An arginine, charged at its tip but greasy along its stem, stands beside a largely hydrophobic helical surface on the target, a glutaredoxin domain-containing protein from Caryophyllales. The binder directed at this surface is an antibody Fv.

Target sequence: MDTLRPLVDEKPVVIFSRNNSDPVSHSMKQLFTSYGANPVVYELNQLPNRQEVENALDQVAVQTPSVPAIFIGGNFIGGANDVIGLQVRGELVQKLIDARAIWFWNRNQ

Starting binder: VH: QVQLQESGPGLVKPSETLSLTCTVSGFEEGYVTDHWVRQAPGKGLEWLGVIFGPNITHYNTPFTSRLTISVDTSKNQFSLKLSSVTAADTAVYYCARVDESGNFHWGQGTLVTVSS VL: EIVLTQSPDFQSVTPKEKVTITCRASQSVNKLLHWYQQKPDQSPKLLIKHASTLQSGIPSRFSGSGSGTDFTLTINSLEAEDAATYYCQQALILPLTFGQGTKLEIK

In silico complex, binder last:
Amino acid sequence: MDTLRPLVDEKPVVIFSRNNSDPVSHSMKQLFTSYGANPVVYELNQLPNRQEVENALDQVAVQTPSVPAIFIGGNFIGGANDVIGLQVRGELVQKLIDARAIWFWNRNQ
Amino acid sequence: QVQLQESGPGLVKPSETLSLTCTVSGFEEGYVTDHWVRQAPGKGLEWLGVIFGPNITHYNTPFTSRLTISVDTSKNQFSLKLSSVTAADTAVYYCARVDESGNFHWGQGTLVTVSS
Amino acid sequence: EIVLTQSPDFQSVTPKEKVTITCRASQSVNKLLHWYQQKPDQSPKLLIKHASTLQSGIPSRFSGSGSGTDFTLTINSLEAEDAATYYCQQALILPLTFGQGTKLEIK
């Protein structure tokens, strides 16, 4: 987590992807943007410390592949399935509000 | 109040594609997930998959190679396509929508029979 | 995948008796378990949300309890209209899964 902390704490929604061609990562970015959030995407192939970041993601992500990896409010959420799970449980909007990724009144515009 | 209605052919030949549409009316504003569930005659409920937004999907493992779920937001509709059907795919098919609070809204179901 | 096992599969019950249906999960679902009633030729109807929260319009004779892996649906004084099949469903993770069902008949 020490390697990830600077990356995941600076923005309310953070997505790690292998590269800019990953369709799942692109779809997740579009989804969060549609909520009114401003997600940041870190492409692992562009990071100077790629191996350190990949190793750190492997430790928080129990499953392989460790990407795409999604963080909200500095907390690891998981992949796309885990975001769908939050939504099915009715939890995603509040998690985005708690992380200050979106505001209550913006979700009604 | 939210209402869901399945539509599509009630009879499909083996090896062909089963295609259904769910039309939603009275829908409230907000983000939703759209689901398909089926029930073979005399059997229990089987969750098939979900679509969130226009293109984020998850399909139950037995169906990953055969199932496509899609949405048409302009018509307030979502659809199911299940390819290469057999008699084992004969079932009542339900569409469902889960609202932002996690509440399920079910369609009335439509029987699809796979037979020659 | 979380497997839900209901017990019993079938029960024939005298009106006004207390009925208990159980649901066991293969791993913890915390309180994210729902109970549905399904009558013939109808879609499932939500009775209990989050293990114990009775839904609006559902008679108070229905109640739910449990957490983790072991859950119970109780009907305190069975009415003839309660003849149906009952399903538990977990909402913790995808794929969403249902128990195999419990069919109640009235003697």
């Amino acid at each position: 987590m020490d390697t990830l902390r600077p990356l995941v704490d600076e923005k309310p929604v953070v997505i790690f992807s292998r590269n800019n061609s990953d369709p799942v990562s692109h779809s997740m970015k579009q989804l969060f943007t549609s909520y009114g959030a401003n997600p940041v995407v870190y492409e692992l192939n562009q990071l100077p410390n790629r191996q350190e970041v990949e190793n750190a993601l492997d430790q928080v992500a129990v499953q392989t592949p460790s990407v795409p990896a999604i963080f909200i409010g500095g907390n690891f959420i998981g992949g796309a399935n885990d975001v769908i799970g939050l939504q099915v449980r009715g939890e995603l909007v509040q998690k985005l509000i708690d992380a200050r990724a979106i505001w209550f009144w913006n979700r009604n515009q | 109040q939210v209402q869901l209605q399945e539509s599509g052919p009630g009879l499909v030949k083996p090896s062909e594609t089963l295609s259904l549409t769910c039309t939603v009316s009275g829908f409230e504003e907000g983000y939703v997930t759209d689901h398909w569930v089926r029930q073979a005659p005399g059997k229990g409920l089987e969750w098939l998959g979900v679509i969130f937004g226009p293109n984020i999907t998850h399909y139950n493992t037995p169906f990953t190679s055969r199932l496509t779920i899609s949405v048409d937001t302009s018509k307030n509709q979502f659809s199911l396509k299940l390819s290469s059907v057999t008699a084992a795919d004969t079932a009542v098919y339900y569409c469902a929508r889960v609202d932002e609070s996690g509440n399920f809204h079910w369609g009335q179901g439509t029987l699809v029979t796979v037979s020659s | 995948e979380i497997v839900l096992t209901q017990s019993p599969d079938f029960q024939s019950v005298t009106p006004k008796e207390k009925v208990t249906i159980t649901c066991r999960a293969s791993q913890s679902v915390n309180k994210l378990l729902h109970w549905y009633q399904q009558k013939p030729d109808q879609s499932p109807k939500l009775l209990i949300k989050h293990a114990s929260t009775l839904q609006s319009g559902i008679p108070s004779r229905f109640s739910g309890s449990g957490s983790g892996t072991d859950f119970t649906l109780t009907i305190n004084s069975l009415e003839a209209e309660d003849a149906a099949t009952y399903y538990c469903q977990q909402a913790l993770i995808l794929p969403l899964t249902f128990g195999q069902g419990t069919k109640l008949e009235i003697k």

All structures, and all judgements of whether a change strengthens, weakens or preserves binding, are computed rather than measured. Binder residues are marked HC (heavy chain) or LC (light chain) and numbered sequentially along each chain; unmarked residues belong to the target. Each variant is compared with its parent sequence, the best design up to that point.

## Variant 1

HC V50Y + LC L32Q + LC L92E: probably a far worse binder. In the parent sequence, HC V50 rests against I84, while LC L32 and the backbone of LC L92 engage R89. The variant cannot be placed reliably on the target, so its contacts offer no explanation.

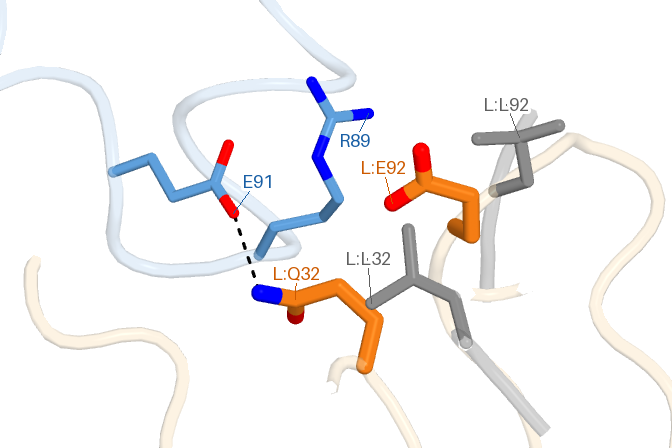
LC L32Q + LC L92E near R89 and E91, with old side chains gray, new ones orange and target residues blue. Here and below, any dashes link polar atoms that lie close in one sampled model; a bond that most other predictions lack is treated as absent in the text.

## Variant 2

With HC Y31I + HC F52Y + HC I56W + LC L94W, predicted association deteriorates sharply. The original residues cover much of the hydrophobic surface, including L31, Y35 and I84. No dependable arrangement emerges, although three enlarged side chains around I84 could plausibly crowd it.

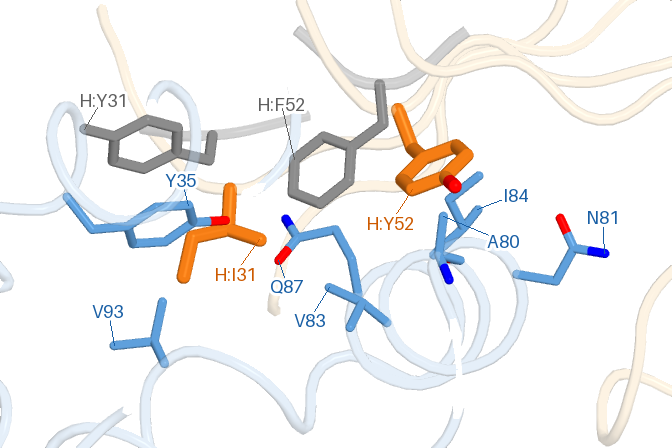
HC Y31I + HC F52Y overlaid on the parent pose, near Y35, I84 and Q87.

## Variant 3

For HC T33Y + HC D99Q + HC E100Q, modelled binding gets much worse. The changes enlarge a small residue lying against Q87 and V88 and remove the charge that pairs HC E100 with R107. Either could matter, but the variant's placement is uncertain.

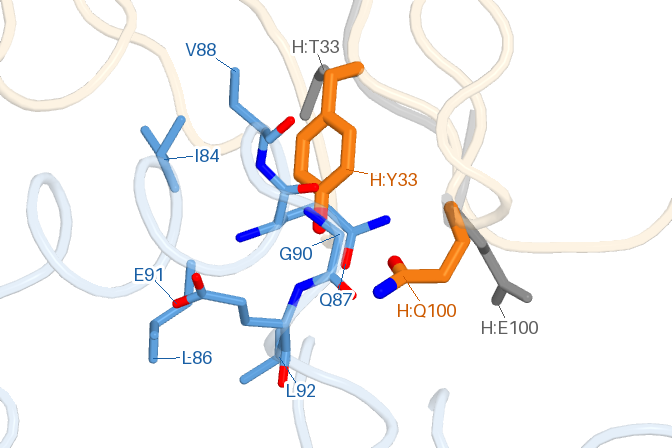
HC T33Y + HC E100Q overlaid on the parent pose, near Q87 and V88.

## Variant 4

The HC V32F + HC T57S + LC L32Y variant's predicted affinity increases. The tyrosine keeps the leucine's contact with R89 and also reaches E91, adding packing and a hydrogen bond. Both heavy-chain positions remain peripheral, and HC N55 loses its hydrogen bond to S27. The tyrosine is the likeliest contributor, though it is not tested alone. All three changes are carried forward.

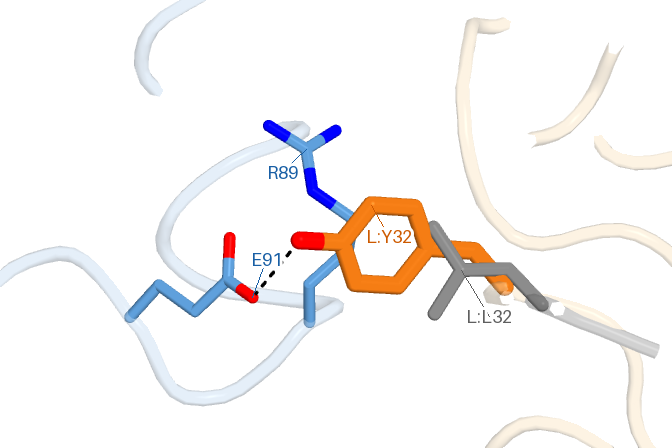
LC L32Y beside R89 and E91.

## Variant 5

Carrying HC I56L + LC L92E + LC L94I, the binder is essentially unchanged in predicted binding. HC L56 keeps S27, M28 and L31 but leaves I84, while LC I94 keeps I84 but leaves N81. LC E92 preserves the hydrogen bond to R89, which uses the binder's backbone. The parent sequence is retained.

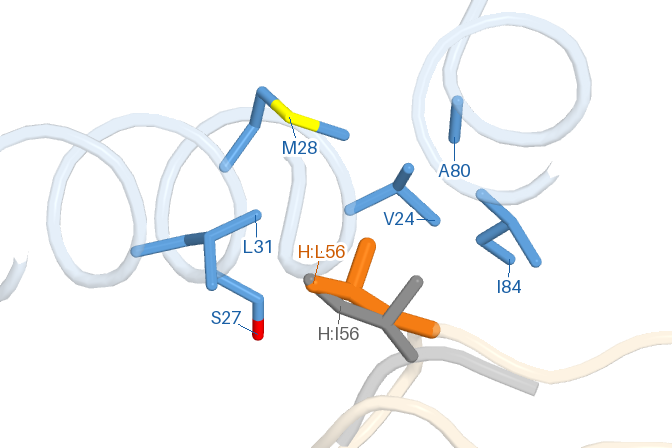
HC I56L among S27, M28, L31 and I84.

## Variant 6

HC V50W + HC F52L + HC D99L + LC L92V is predicted to yield a much looser binder. HC W50 gains A80 and a hydrogen bond to N81, but HC L52 holds only L31, where phenylalanine also reaches Y35, I84, Q87 and L92. HC I56 loses L31 and I84, suggesting that neighbouring packing is disturbed too.

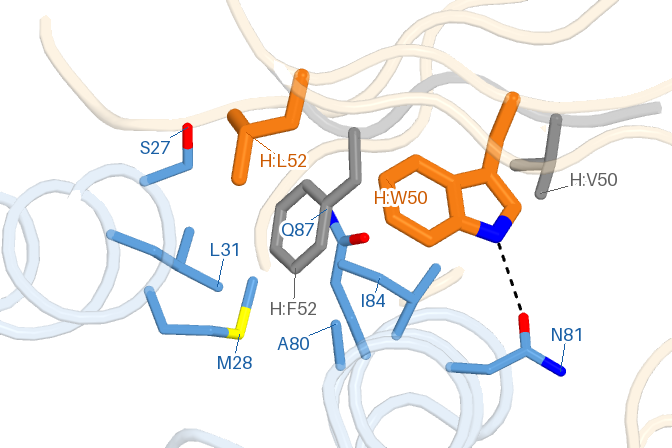
HC F52L + HC V50W near L31, A80, N81 and I84.

## Variant 7

HC I56L + HC V98Q + HC E100L + LC A91I: a better binder, by prediction. HC Q98 still lies against V88, and its amide adds a hydrogen bond to that residue's backbone. HC L100 trades the R107 salt bridge for hydrophobic contact with Y35, and LC I91 settles against R89, which alanine only grazes. Nearby, HC Y31 shifts its backbone hydrogen bond from Q87 to Y35.

HC I56L again gives up I84. Since it also appears in neutral variant 5, the gain probably comes from among the other changes. All four enter the parent sequence.

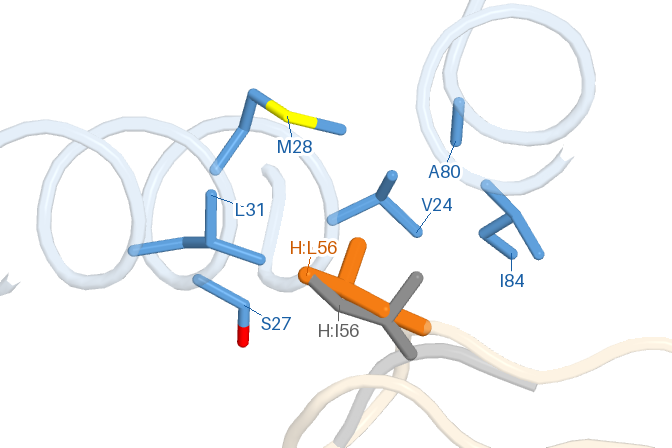
HC I56L with S27, M28, L31 and I84.

## Variant 8

With HC F52V + HC P54L + HC L56F + LC I91W, modelled association weakens greatly. HC V52 no longer reaches Y35 or L92, and HC L54 lacks the proline's backbone hydrogen bond to S27. The new aromatic rings spread over more of the target, yet HC T33 loses its packing against Q87 and V88. Added bulk apparently fails to compensate.

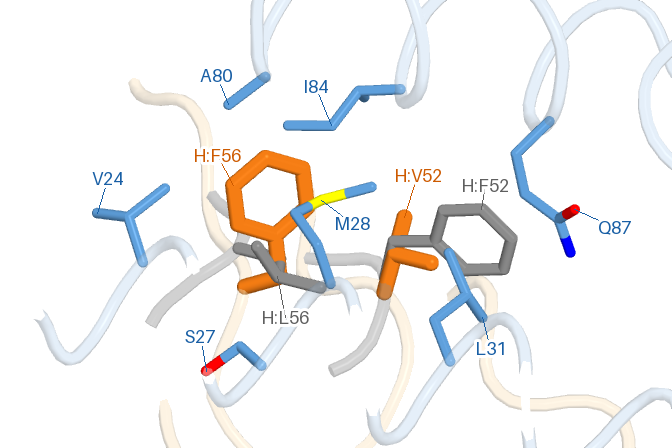
HC L56F + HC F52V near V24, M28, L31 and I84.

## Variant 9

For HC Y31D + HC L56D + LC L96Y, computed binding gets far worse. The parent residues at HC 31 and HC 56 both touch L31, and LC L96 meets V88. No reliable complex is obtained, possibly because burying carboxylates against nonpolar surface is costly.

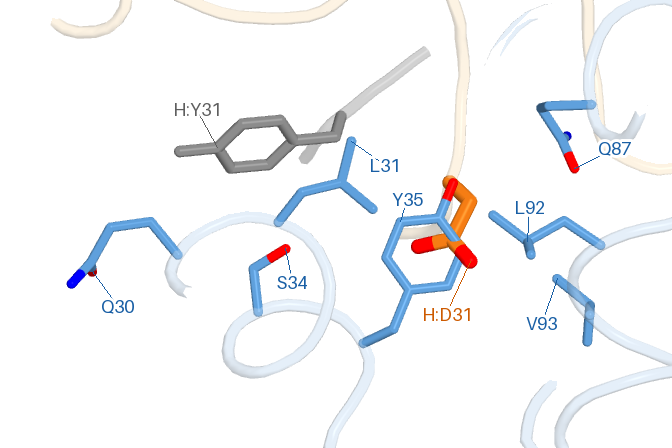
HC Y31D overlaid on the parent pose, near L31, S34 and Y35.

## Variant 10

The HC Y31F + LC Y32R + LC L96Y variant's expected affinity falls steeply. HC F31 leaves L31, S34 and Y35 for Q30, while LC Y96 still meets V88. LC R32 forms a salt bridge with E91 but lies close to the like-charged R89, which may offset the attraction.

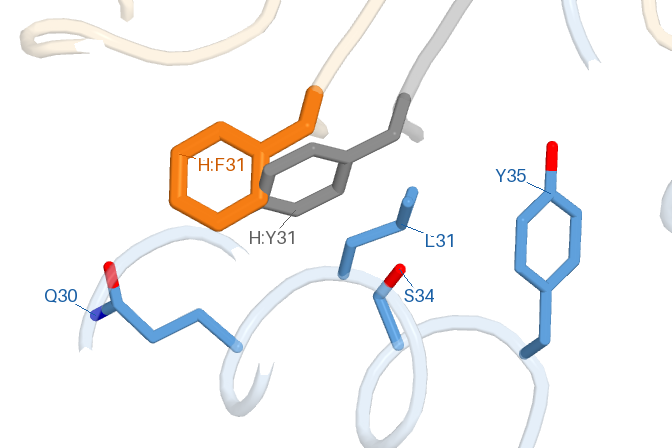
HC Y31F near Q30, L31, S34 and Y35.

## Variant 11

Carrying HC Y31L + HC L56Y + HC D99N, the binder is severely impaired in predicted binding. HC Y56 abandons S27, M28 and L31 for A80, N81 and I84, and HC L31 lacks the backbone hydrogen bond to Y35. A new hydrogen bond from HC Y56 to N81 seems insufficient to repay these losses.

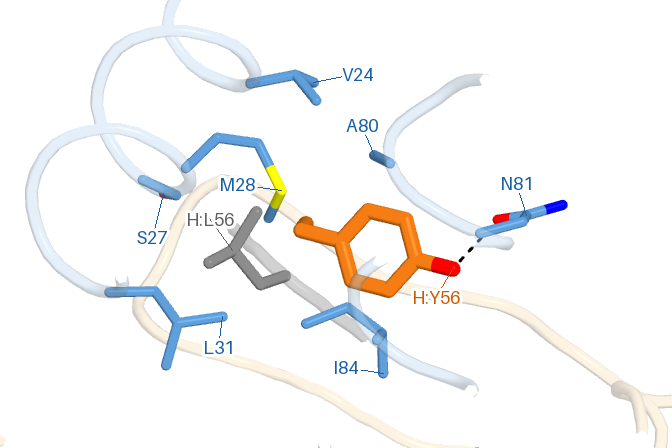
HC L56Y with S27, M28, N81 and I84.

## Variant 12

HC F52I + HC G102A + LC Y32R + LC L92Y yields a binder predicted to be roughly equivalent to the parent sequence. HC I52 keeps only I84 and Q87, LC R32 pairs with E91, and LC Y92 adds packing against R89. Either the phenylalanine's wider reach is dispensable or the light-chain contacts make up for it. The changes are not kept.

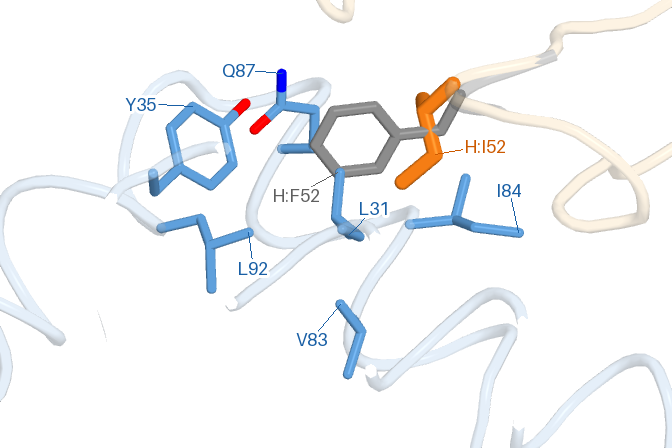
HC F52I near L31, Y35, I84 and Q87.

## Variant 13

HC L56S + HC Q98V + LC I91A: expected to be a far worse binder. The two reversions remove the hydrogen bond to the V88 backbone and the isoleucine's packing against R89. The small, polar HC S56 leaves M28 and L31 to hydrogen-bond with S27 and the P23 backbone, and the whole binder shifts.

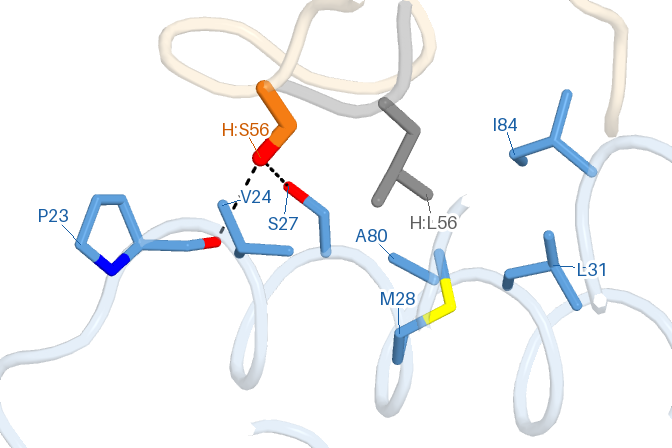
HC L56S near P23, V24, S27 and M28.

## Variant 14

With HC L56E + HC G102H + LC Y32R + LC L92W, computed association deteriorates badly. A charge replaces the leucine against M28 and L31, and histidine replaces a glycine that skirts G90. Both could be unfavourable, but no trustworthy pose is available to show it.

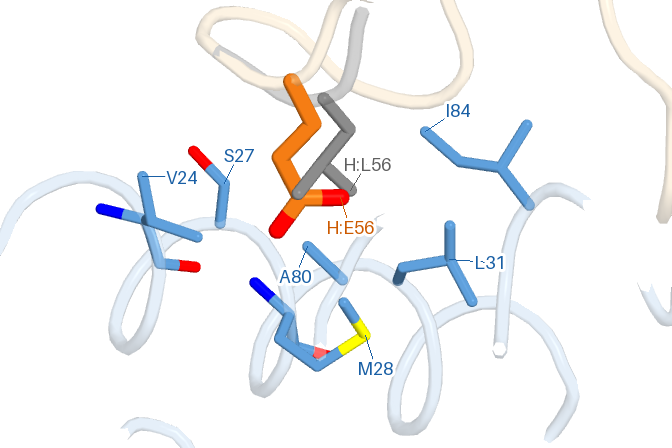
HC L56E overlaid on the parent pose, near S27, M28 and L31.

## Variant 15

For HC N55D + HC L56Y + HC L100E + LC L92E, predicted binding gets much worse. HC D55 keeps its hydrogen bond to S27, and the glutamates gain salt bridges to R107 and R89, respectively. However, HC Y56 loses L31, HC F52 loses Y35 and HC T33 loses V88. Charge pairs appear to be a poor exchange for this packing.

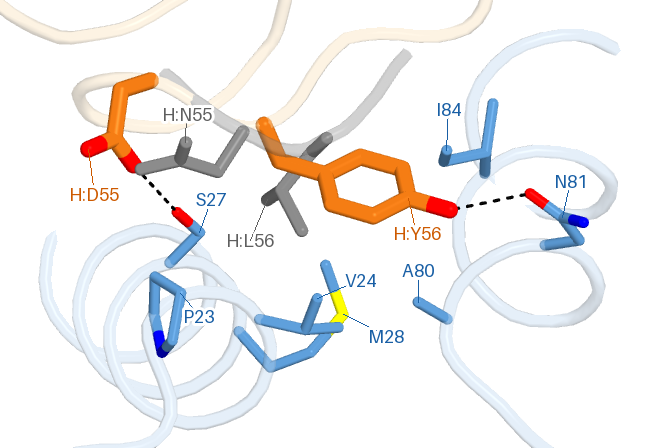
HC L56Y + HC N55D near S27, M28, N81 and I84.

## Variant 16

The HC Y31F + HC T33Q + HC F52E + HC H58Y variant's modelled affinity decreases greatly. HC E52 touches only Q87, giving up the phenylalanine's hydrophobic partners, which probably suit a carboxylate poorly. HC Q33 also loses V88, and HC Y58 lacks the histidine's hydrogen bond to N81.

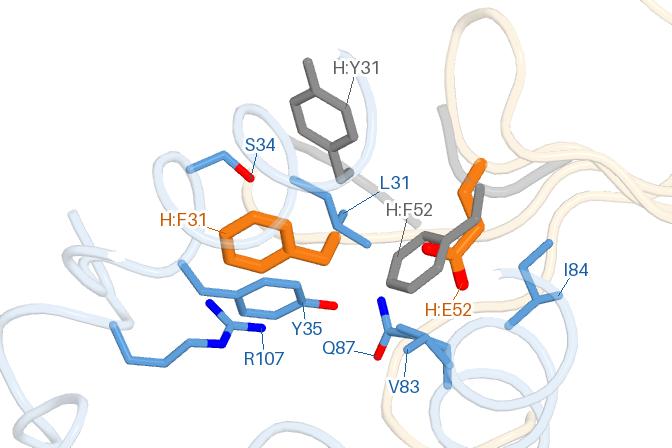
HC F52E + HC Y31F near L31, S34, Y35 and Q87.

## Variant 17

Carrying HC P54K + HC L100E + HC S101Y + LC Y32K, the binder is impaired in predicted binding. LC K32 pairs with E91 and hydrogen-bonds to the R89 backbone. Against this, HC K54 loses the backbone hydrogen bond to S27 and HC E100 leaves Y35, losses that may outweigh the new bonds.

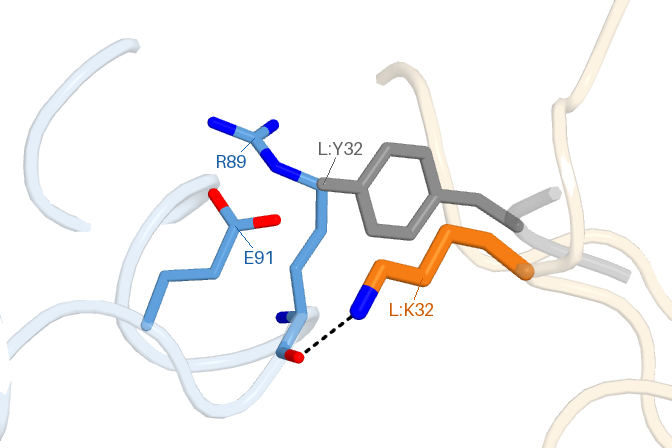
LC Y32K beside R89 and E91.

## The resulting design

The best design overall is variant 7, which is predicted to bind far better than the start. It carries HC V32F + HC I56L + HC T57S + HC V98Q + HC E100L + LC L32Y + LC A91I.

Final sequence: VH: QVQLQESGPGLVKPSETLSLTCTVSGFEEGYFTDHWVRQAPGKGLEWLGVIFGPNLSHYNTPFTSRLTISVDTSKNQFSLKLSSVTAADTAVYYCARQDLSGNFHWGQGTLVTVSS VL: EIVLTQSPDFQSVTPKEKVTITCRASQSVNKYLHWYQQKPDQSPKLLIKHASTLQSGIPSRFSGSGSGTDFTLTINSLEAEDAATYYCQQILILPLTFGQGTKLEIK

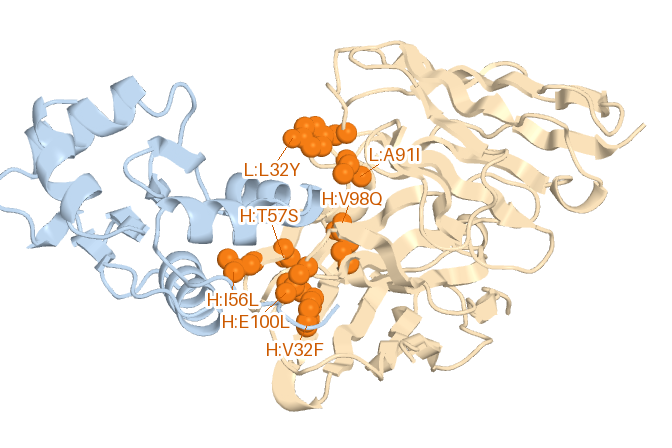
The final complex, with the target pale blue, the binder pale orange and side chains that differ from the start as orange spheres.

Because every variant combines changes, preferences at single positions are inferences. On the hydrophobic surface around M28, L31, Y35 and I84, the predictions favor tyrosine at HC 31, phenylalanine at HC 52 (isoleucine is tolerated in one combination), leucine or isoleucine at HC 56, and leucine at HC 100. HC P54, HC N55 and HC H58 supply flanking hydrogen bonds to S27 and N81.

Around V88, R89 and E91, they favor packing combined with hydrogen bonding: glutamine at HC 98 and tyrosine at LC 32 provide both, supported by isoleucine at LC 91. LC 92 bonds through its backbone and accepts varied side chains.

The predictions disfavor variants that replace HC Y31, put acidic residues at HC 52 or HC 56, put serine or aromatic rings at HC 56, or enlarge HC T33, HC V50 or LC L96. New salt bridges accompany no predicted improvement, so preserving the nonpolar fit appears to come first.